# Substitutions in a minibinder against a YdbC family protein

The target was a YdbC family protein from *Brevibacillus choshinensis*.

Target sequence: MLIKWIRCQVEPENKERFRIAQARWRALHGLPGFLGQAGGWNEQNPLEACIVSFWESEELYRNFMKHDHDAILEKTEQIHTNSQISVLLYKGSLSMENDPLPFPERLSSIVQRYLVMTVSHGVEEALSLREDALLLASGQSDRQPNEAIQVWLDLIPVRDLSLKSTSFYLEKTWLVN

Starting binder sequence: SAERFLRALESFAEDVEDDPEALRLVRKIIRALKSGEPISKEDLKAAKDAFYDRIDNSDLEDVFSQQ

The two are predicted to dock like this:
């Protein structure tokens, strides 16, 4: 399974345009290998957007990038709405839970308000967020072999700097299953 | 992030130095980045067609993901 983590800086005058354009990525629904997407704004930097997407395999993700991405992007009118973009890829797995819903359907029924991205370097003692935090996925960077992420959902933001976490306030219109 | 992209492209240029068509295209993109010029839609498509599958641990994902 592949995790794609996008971070965008957005100028204040473009924030509404970016927000609307990002919602048009609902066109991802039904693409081969697409499992879901979520995103929001950094709670401590409201001009930084985060988008995270989940793919069954790197192969299916790369097929999307080669054949579908640019056509969708053009239709969103998103080009020129951000001033900076960073994209990181992680190989990993969805959280193993006794949940009767497939992962895409779980995204559509979440009650949490925050997407929490936790980054670790090397072997860390168990990263214990709050008991109510739900782990969605974890992954390892190919680019930095000792860098790992965990993707969480939470009812409140994580502001403990010792946890190397960033909390993003969810944009409901950016959820895609 | 622009400097990481340039380093990744320069490294990839070494990986494809026996493929003149790929090398020419990579160097064209490097020149555009160094001059501050945008990468054309045609050049981006040609790069995706020619070597997207060969960028195993490159920072080029930012270039191709444009959001």
């Amino acid at each position: 399974m592949l995790i794609k983590w996008i971070r965008c800086q957005v100028e204040p005058e473009n924030k509404e345009r970016f927000r609307i354009a990002q919602a048009r990525w609902r066109a991802l629904h039904g693409l081969p290998g697409f499992l879901g997407q979520a995103g929001g704004w950094n709670e401590q930097n409201p001009l930084e957007a985060c988008i995270v997407s989940f793919w069954e395999s790197e192969e299916l993700y790369r097929n999307f990038m080669k054949h579908d991405h640019d056509a969708i992007l053009e239709k969103t009118e998103q080009i020129h709405t951000n001033s900076q973009i960073s994209v990181l890829l992680y190989k990993g797995s969805l959280s193993m839970e006794n949940d009767p819903l497939p992962f895409p359907e779980r995204l559509s029924s979440i009650v949490q308000r925050y997407l929490v991205m936790t980054v670790s370097h090397g072997v860390e003692e168990a990263l214990s967020l709050r008991e109510d935090a739900l782990l969605l996925a974890s992954g390892q960077s190919d680019r930095q072999p000792n860098e790992a992420i965990q993707v969480w959902l939470d009812l409140i933001p994580v502001r403990d700097l010792s946890l190397k976490s960033t909390s993003f306030y969810l944009e409901k219109t950016w959820l895609v299953n | 992030s622009a400097e990481r992209f340039l380093r990744a492209l320069e490294s990839f240029a070494e990986d494809v130095e026996d493929d003149p068509e790929a090398l020419r295209l990579v160097r064209k993109i490097i020149r555009a980045l160094k001059s501050g010029e945008p990468i054309s839609k045609e050049d981006l498509k040609a790069a995706k067609d020619a070597f997207y599958d060969r960028i195993d641990n490159s920072d080029l994902e930012d270039v191709f993901s444009q959001q």

All structures and outcomes described here were predicted computationally, and none was measured in an experiment.

## 1. Position 66

Once arginine was put in place of the binder's Gln66, the predicted interaction with the target was undermined. The glutamine, near the C-terminus, had only grazed the target's Leu73 and Ile85, and the variant could not be placed with confidence. A long, charged side chain may have suited these nonpolar neighbors poorly. The starting design remained the incumbent.

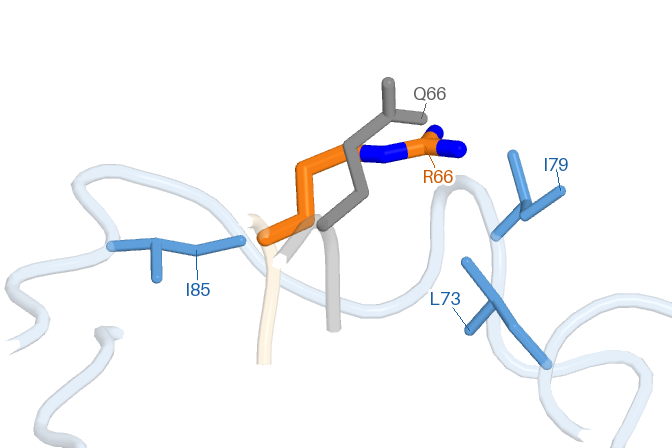
Arginine in place of binder Gln66 near target Leu73, Ile79 and Ile85, with the old side chain gray, the new one orange and target residues blue. These views use one predicted model apiece and draw its polar contacts as dashes; the description keeps to bonds found in a majority of the models.

## 2. Positions 55 and 62

Predicted binding improved with glycine in place of the binder's Ile55 and serine in place of its Asp62. Loop position 55 lay at the fringe of the interface before and after. Ser62, in helix 4, kept the aspartate's packing and hydrogen bond to the backbone of target Val87, but no longer packed against target Ser86. A small hydroxyl may have served this strand without the cost of partly burying a charge.

Elsewhere, binder Arg4 and Lys45 gained hydrogen bonds to the backbones of target Ile85 and Lys66, respectively, and binder Asp49 packed against that lysine. Binder Asp59 lost its salt bridge to target Arg143. Neither substitution could be credited alone, and both were carried forward.

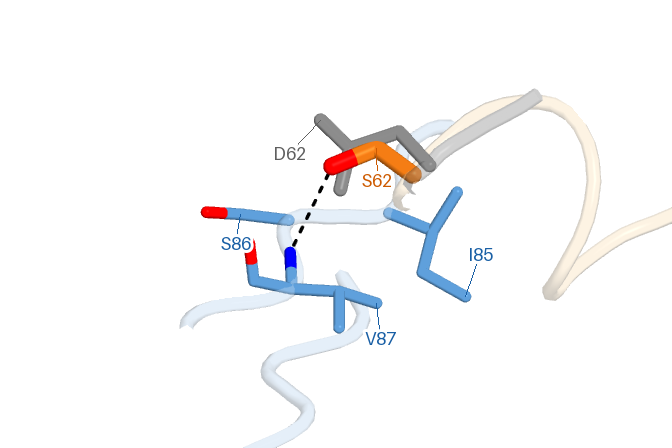
Serine in place of binder Asp62, beside target Ile85, Ser86 and Val87.

## 3. Position 57

With aspartate in place of Asn57, the binder was predicted to bind more tightly. The asparagine, in the loop before helix 4, had packed against target Arg143 and made a backbone hydrogen bond to it. The aspartate lost that bond but packed against both Arg143 and target Leu89, while binder Asp59 recovered its salt bridge. Extra negative charge near the arginine plausibly helped. This variant became the incumbent.

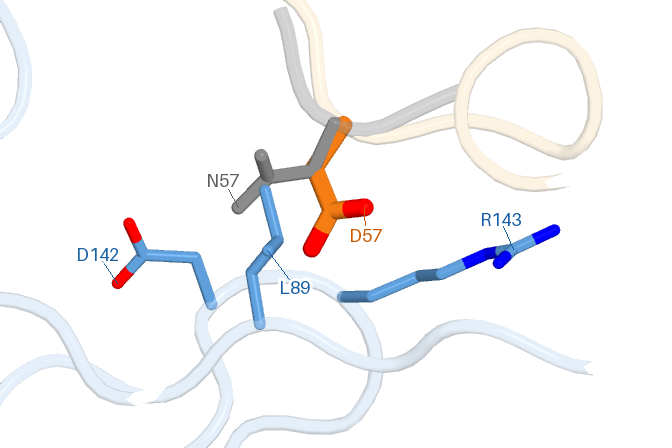
Aspartate in place of binder Asn57, with target Leu89, Asp142 and Arg143.

## 4. Position 61

Once tyrosine stood in place of the binder's Glu61, the modelled interaction was severely weakened. The glutamate, in helix 4, had hydrogen-bonded to the target's Tyr61 and packed against that residue, Val87 and Leu89. No reliable binding arrangement emerged for the variant, perhaps because a rigid ring could not reproduce this fit. The incumbent was retained.

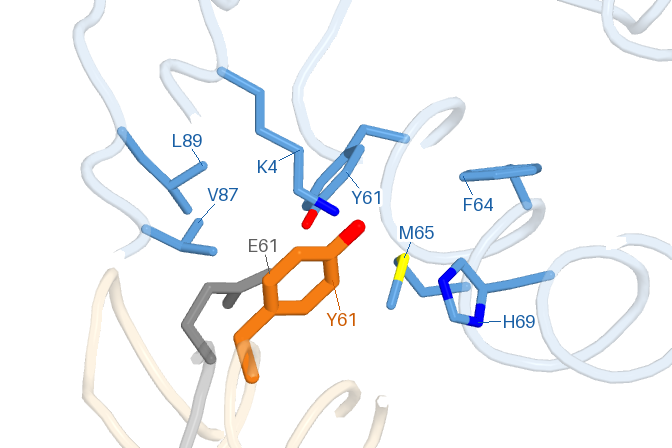
Tyrosine in place of binder Glu61, overlaid on the earlier design's pose, among target residues including Tyr61, Val87 and Leu89.

## 5. Position 61

Predicted binding fell sharply with aspartate in place of the binder's Glu61. The aspartate still hydrogen-bonded to target Tyr61 and packed against it and Val87, but it no longer reached Leu89. Because the charge was conserved and the side chain was only one methylene shorter, reach appeared to matter alongside hydrogen bonding. Glu61 was kept.

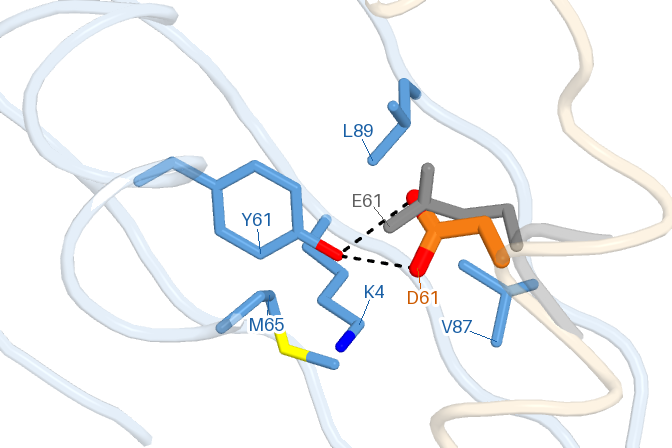
Aspartate in place of binder Glu61, near target Tyr61, Val87 and Leu89.

## 6. Position 53

With tyrosine in place of Asp53, the binder was expected to bind far less tightly. The aspartate, in helix 3, had formed a salt bridge with target Lys66, which a neutral ring could not supply. That loss may explain why the variant's position on the target became uncertain. The incumbent was unchanged.

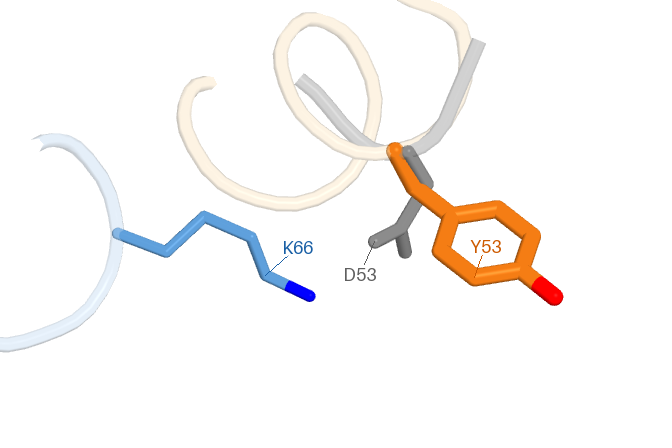
Tyrosine in place of binder Asp53, superimposed on the earlier design's pose beside target Lys66.

## 7. Position 58

Once glycine was put in place of the binder's Ser58, the predicted interaction was strengthened. Both residues only brushed target Arg143, and binder Asp57 stopped packing against target Leu89, so the contacts did not explain the gain. Glycine tolerates unusual backbone angles and may have eased the turn into helix 4. It was carried forward.

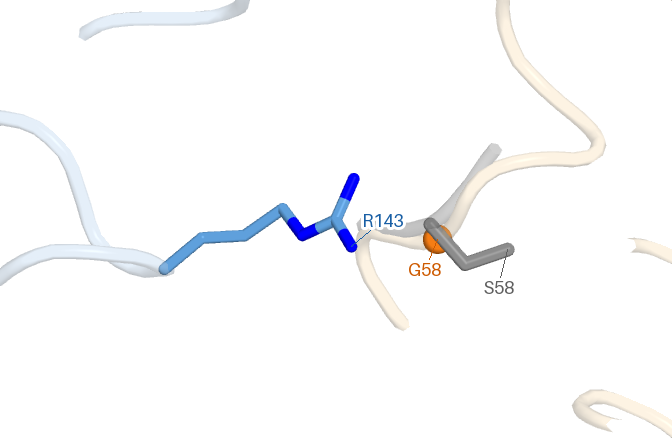
Glycine in place of binder Ser58, near target Arg143.

## 8. Positions 48 and 53

Computed binding was greatly reduced with tyrosine in place of the binder's Lys48 and glutamine in place of its Asp53. Lys48 had formed a salt bridge with target Asp70 and a hydrogen bond to the backbone of target Met65, while Asp53 had paired with target Lys66. The variant had no dependable pose. Removing both charge pairs from helix 3 was a likely cause, although their shares could not be separated. Neither substitution was kept.

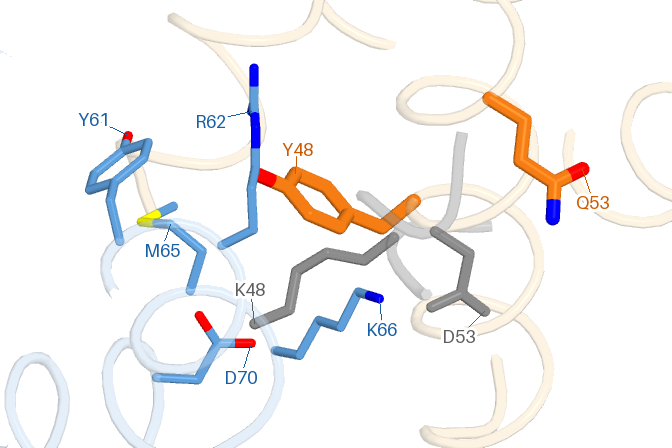
Tyrosine in place of binder Lys48 and glutamine in place of Asp53, with target Met65, Lys66 and Asp70.

## 9. Positions 52 and 62

With valine in place of Tyr52 and arginine in place of Ser62, the binder was predicted to bind much more weakly. Tyr52, in helix 3, had packed against the target's Arg62, Met65 and Lys66, with a backbone hydrogen bond to that arginine. Ser62 had bonded to the backbone of target Val87. The variant could not be positioned reliably. Valine may have covered too little of the target helix, or arginine may have crowded the strand. The incumbent stood.

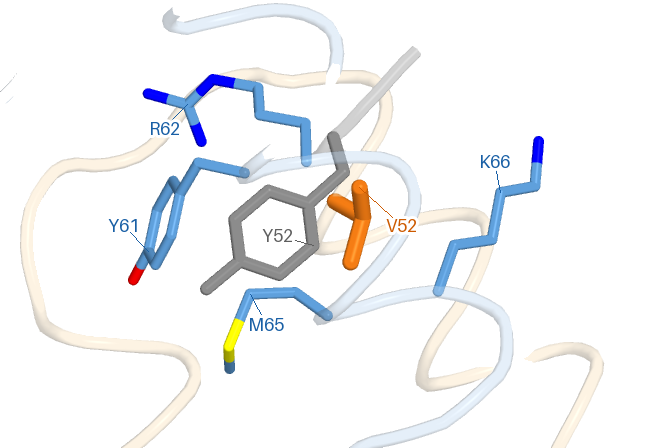
Valine in place of binder Tyr52, facing target Arg62, Met65 and Lys66.

## 10. Position 64

Once glutamine stood in place of the binder's Phe64, the predicted interaction was badly undermined. The phenylalanine had made only marginal contact with target Met65, His69 and Asp70, yet the variant lacked a well-defined pose. Those contacts hardly accounted for so large a drop, and the ring may instead have held helix 4 against the rest of the binder. Phe64 was retained.

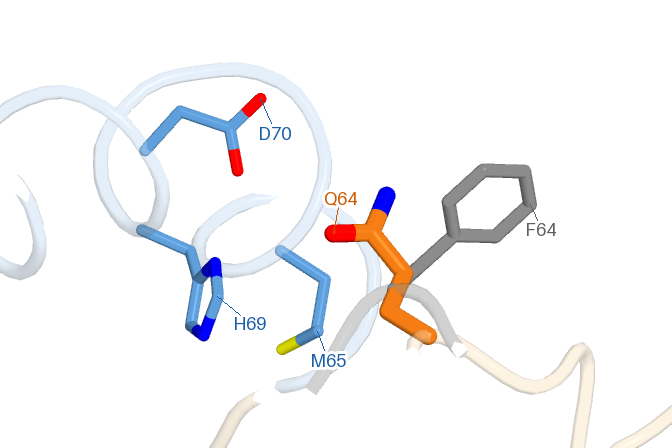
Glutamine in place of binder Phe64, near target Met65, His69 and Asp70.

## 11. Positions 62 and 66

Modelled binding dropped steeply with aspartate in place of the binder's Ser62 and isoleucine in place of its Gln66. In the incumbent, Ser62 bonded to the backbone of target Val87 and Gln66 hydrogen-bonded to target Asn82. The variant's placement was uncertain. Aspartate had made the Val87 bond in the starting design, whereas isoleucine had no polar side-chain group to offer Asn82, but the effects were not isolated. Both substitutions were discarded.

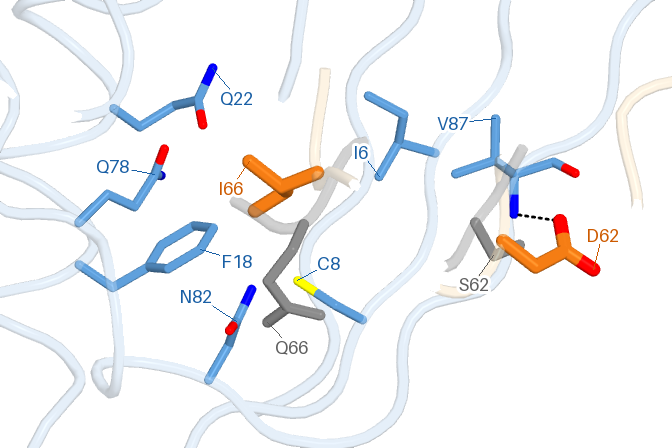
Isoleucine in place of binder Gln66 and aspartate in place of Ser62, with target residues including Gln78, Asn82 and Val87.

## 12. Positions 59 and 67

With glutamate in place of Asp59 and leucine in place of Gln67, the binder was expected to bind far less tightly. Asp59, in helix 4, had formed the salt bridge with target Arg143. The terminal Gln67 had packed against target Trp25 and Gln78 and bonded through its backbone to target Asn82. No trustworthy pose was obtained. The longer acid may have sat poorly, or leucine may have disturbed the tail. The incumbent was kept.

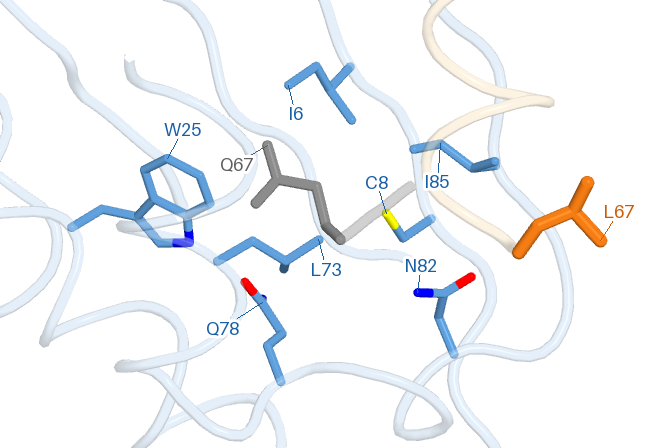
Leucine in place of binder Gln67, laid onto the earlier design's pose near target Trp25, Gln78 and Asn82.

## 13. Positions 51 and 54

Once tyrosine was put in place of the binder's Phe51 and alanine in place of its Arg54, the predicted interaction was strengthened. Neither helix 3 position touched the target consistently, before or after. However, binder Asp57 regained its packing against target Leu89 and a backbone hydrogen bond to target Arg143, while approaching the like-charged target Asp142. The pair may have acted indirectly by repositioning the loop, and neither could be credited alone. Both were carried forward.

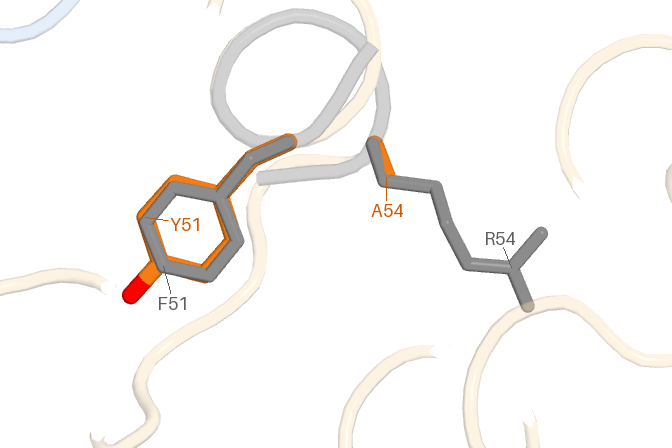
Tyrosine in place of binder Phe51 and alanine in place of Arg54, with no target residue close enough to be drawn.

## 14. Positions 61 and 67

Predicted binding was much reduced with methionine in place of the binder's Glu61 and glutamate in place of its Gln67. In this incumbent, Gln67 only skimmed target Leu73 and Ile79, whereas Glu61 kept its hydrogen bond to target Tyr61 and its surrounding packing. The variant could not be located with confidence. Methionine offered length without a carboxylate, a plausible cause, although the added terminal charge may have contributed. Neither substitution was adopted.

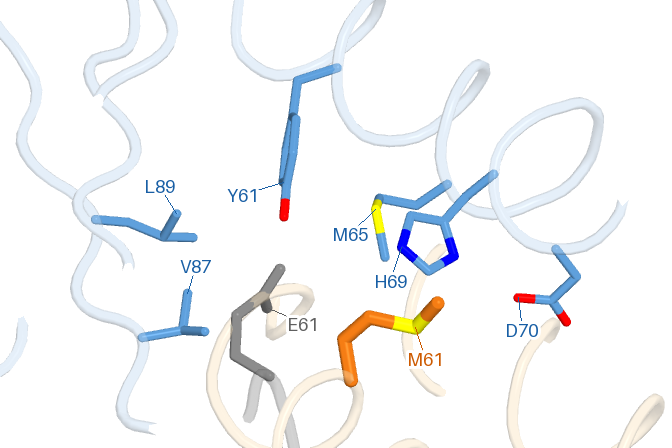
Methionine in place of binder Glu61, overlaid on the earlier design's pose among target residues including Tyr61, Val87 and Leu89.

## 15. Position 61

With leucine in place of Glu61, the binder was predicted to bind far more weakly. Leucine might have suited the target's nonpolar Val87 and Leu89, but it could not hydrogen-bond to target Tyr61, and no reliable pose resulted. Together with the aspartate result, this suggested that the site required both the polar tip and the length of glutamate. The incumbent was unchanged.

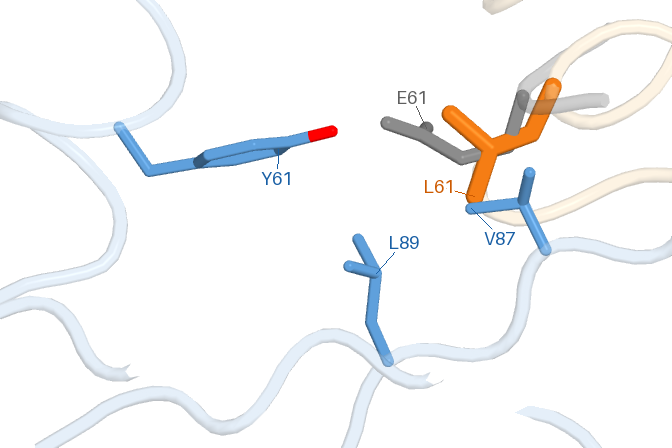
Leucine in place of binder Glu61, with target Tyr61, Val87 and Leu89.

## 16. Position 49

Once asparagine stood in place of the binder's Asp49, the predicted interaction remained about as strong as the incumbent's. Both residues packed against target Lys66 from helix 3, suggesting that charge was dispensable here. Binder Gln67 gained packing against target Trp25, while binder Lys45 lost its hydrogen bond to the backbone of target Lys66. Asp49 was retained.

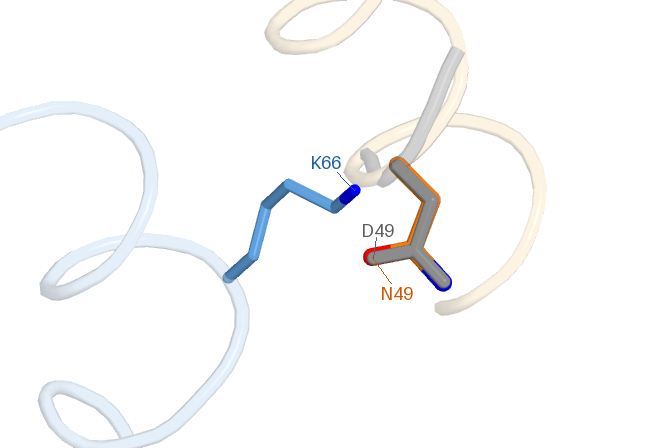
Asparagine in place of binder Asp49, beside target Lys66.

## 17. Positions 53 and 65

Computed binding declined sharply with phenylalanine in place of the binder's Asp53 and lysine in place of its Ser65. Asp53 had paired with target Lys66. Ser65, in helix 4, had hydrogen-bonded to target Lys4 and, through its backbone, to target His69. The variant's pose was unresolved. Either the missing salt bridge or a new positive charge near target Lys4 could have been responsible. The incumbent stood.

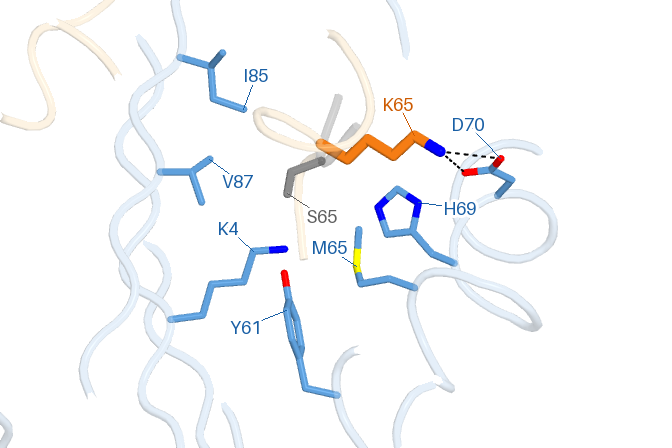
Lysine in place of binder Ser65, among target residues including Lys4 and His69.

## The best design and what the predictions favored

The best design came from step 13 and carried Tyr51, Ala54, Gly55, Asp57, Gly58 and Ser62. It was predicted to bind far better than the starting design, with a confidently modelled interface.

Final binder sequence: SAERFLRALESFAEDVEDDPEALRLVRKIIRALKSGEPISKEDLKAAKDAYYDAGDDGDLESVFSQQ

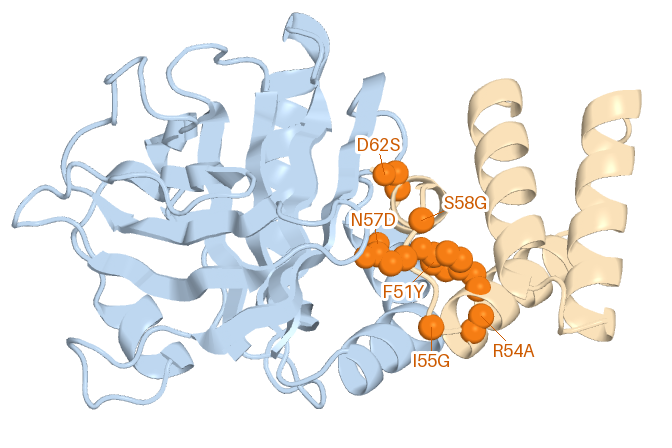
The final complex, with the target pale blue, the binder pale orange and the side chains that differ from the start shown as orange spheres.

Against the target helix bearing Arg62, Met65, Lys66 and Asp70, the predictions favored complementary charges around an aromatic ring. Binder Lys48 paired with Asp70, binder Asp53 paired with Lys66, and binder Tyr52 packed along the helix. Every variant that neutralized position 53 fared far worse, whereas position 49 tolerated an amide.

On helix 4, the clearest predicted preference was for glutamate at position 61, long enough to reach target Leu89 while hydrogen-bonding to target Tyr61. The favored design had small polar residues at positions 62 and 65, facing the target's Val87 backbone and Lys4, and aspartates at 57 and 59 near target Arg143. Binder Arg4 and Lys45 added hydrogen bonds to the target backbone. Glycine at 58 and phenylalanine at 64 were preferred despite little direct contact.

The predictions argued against shorter, aromatic or nonpolar residues at binder position 61, tyrosine at 53, glutamine at 64 and arginine at 66. With less certainty, because these were tested only in pairs, they also disfavored removing the charge at 48, shrinking the ring at 52, and placing long basic side chains at 62 or 65.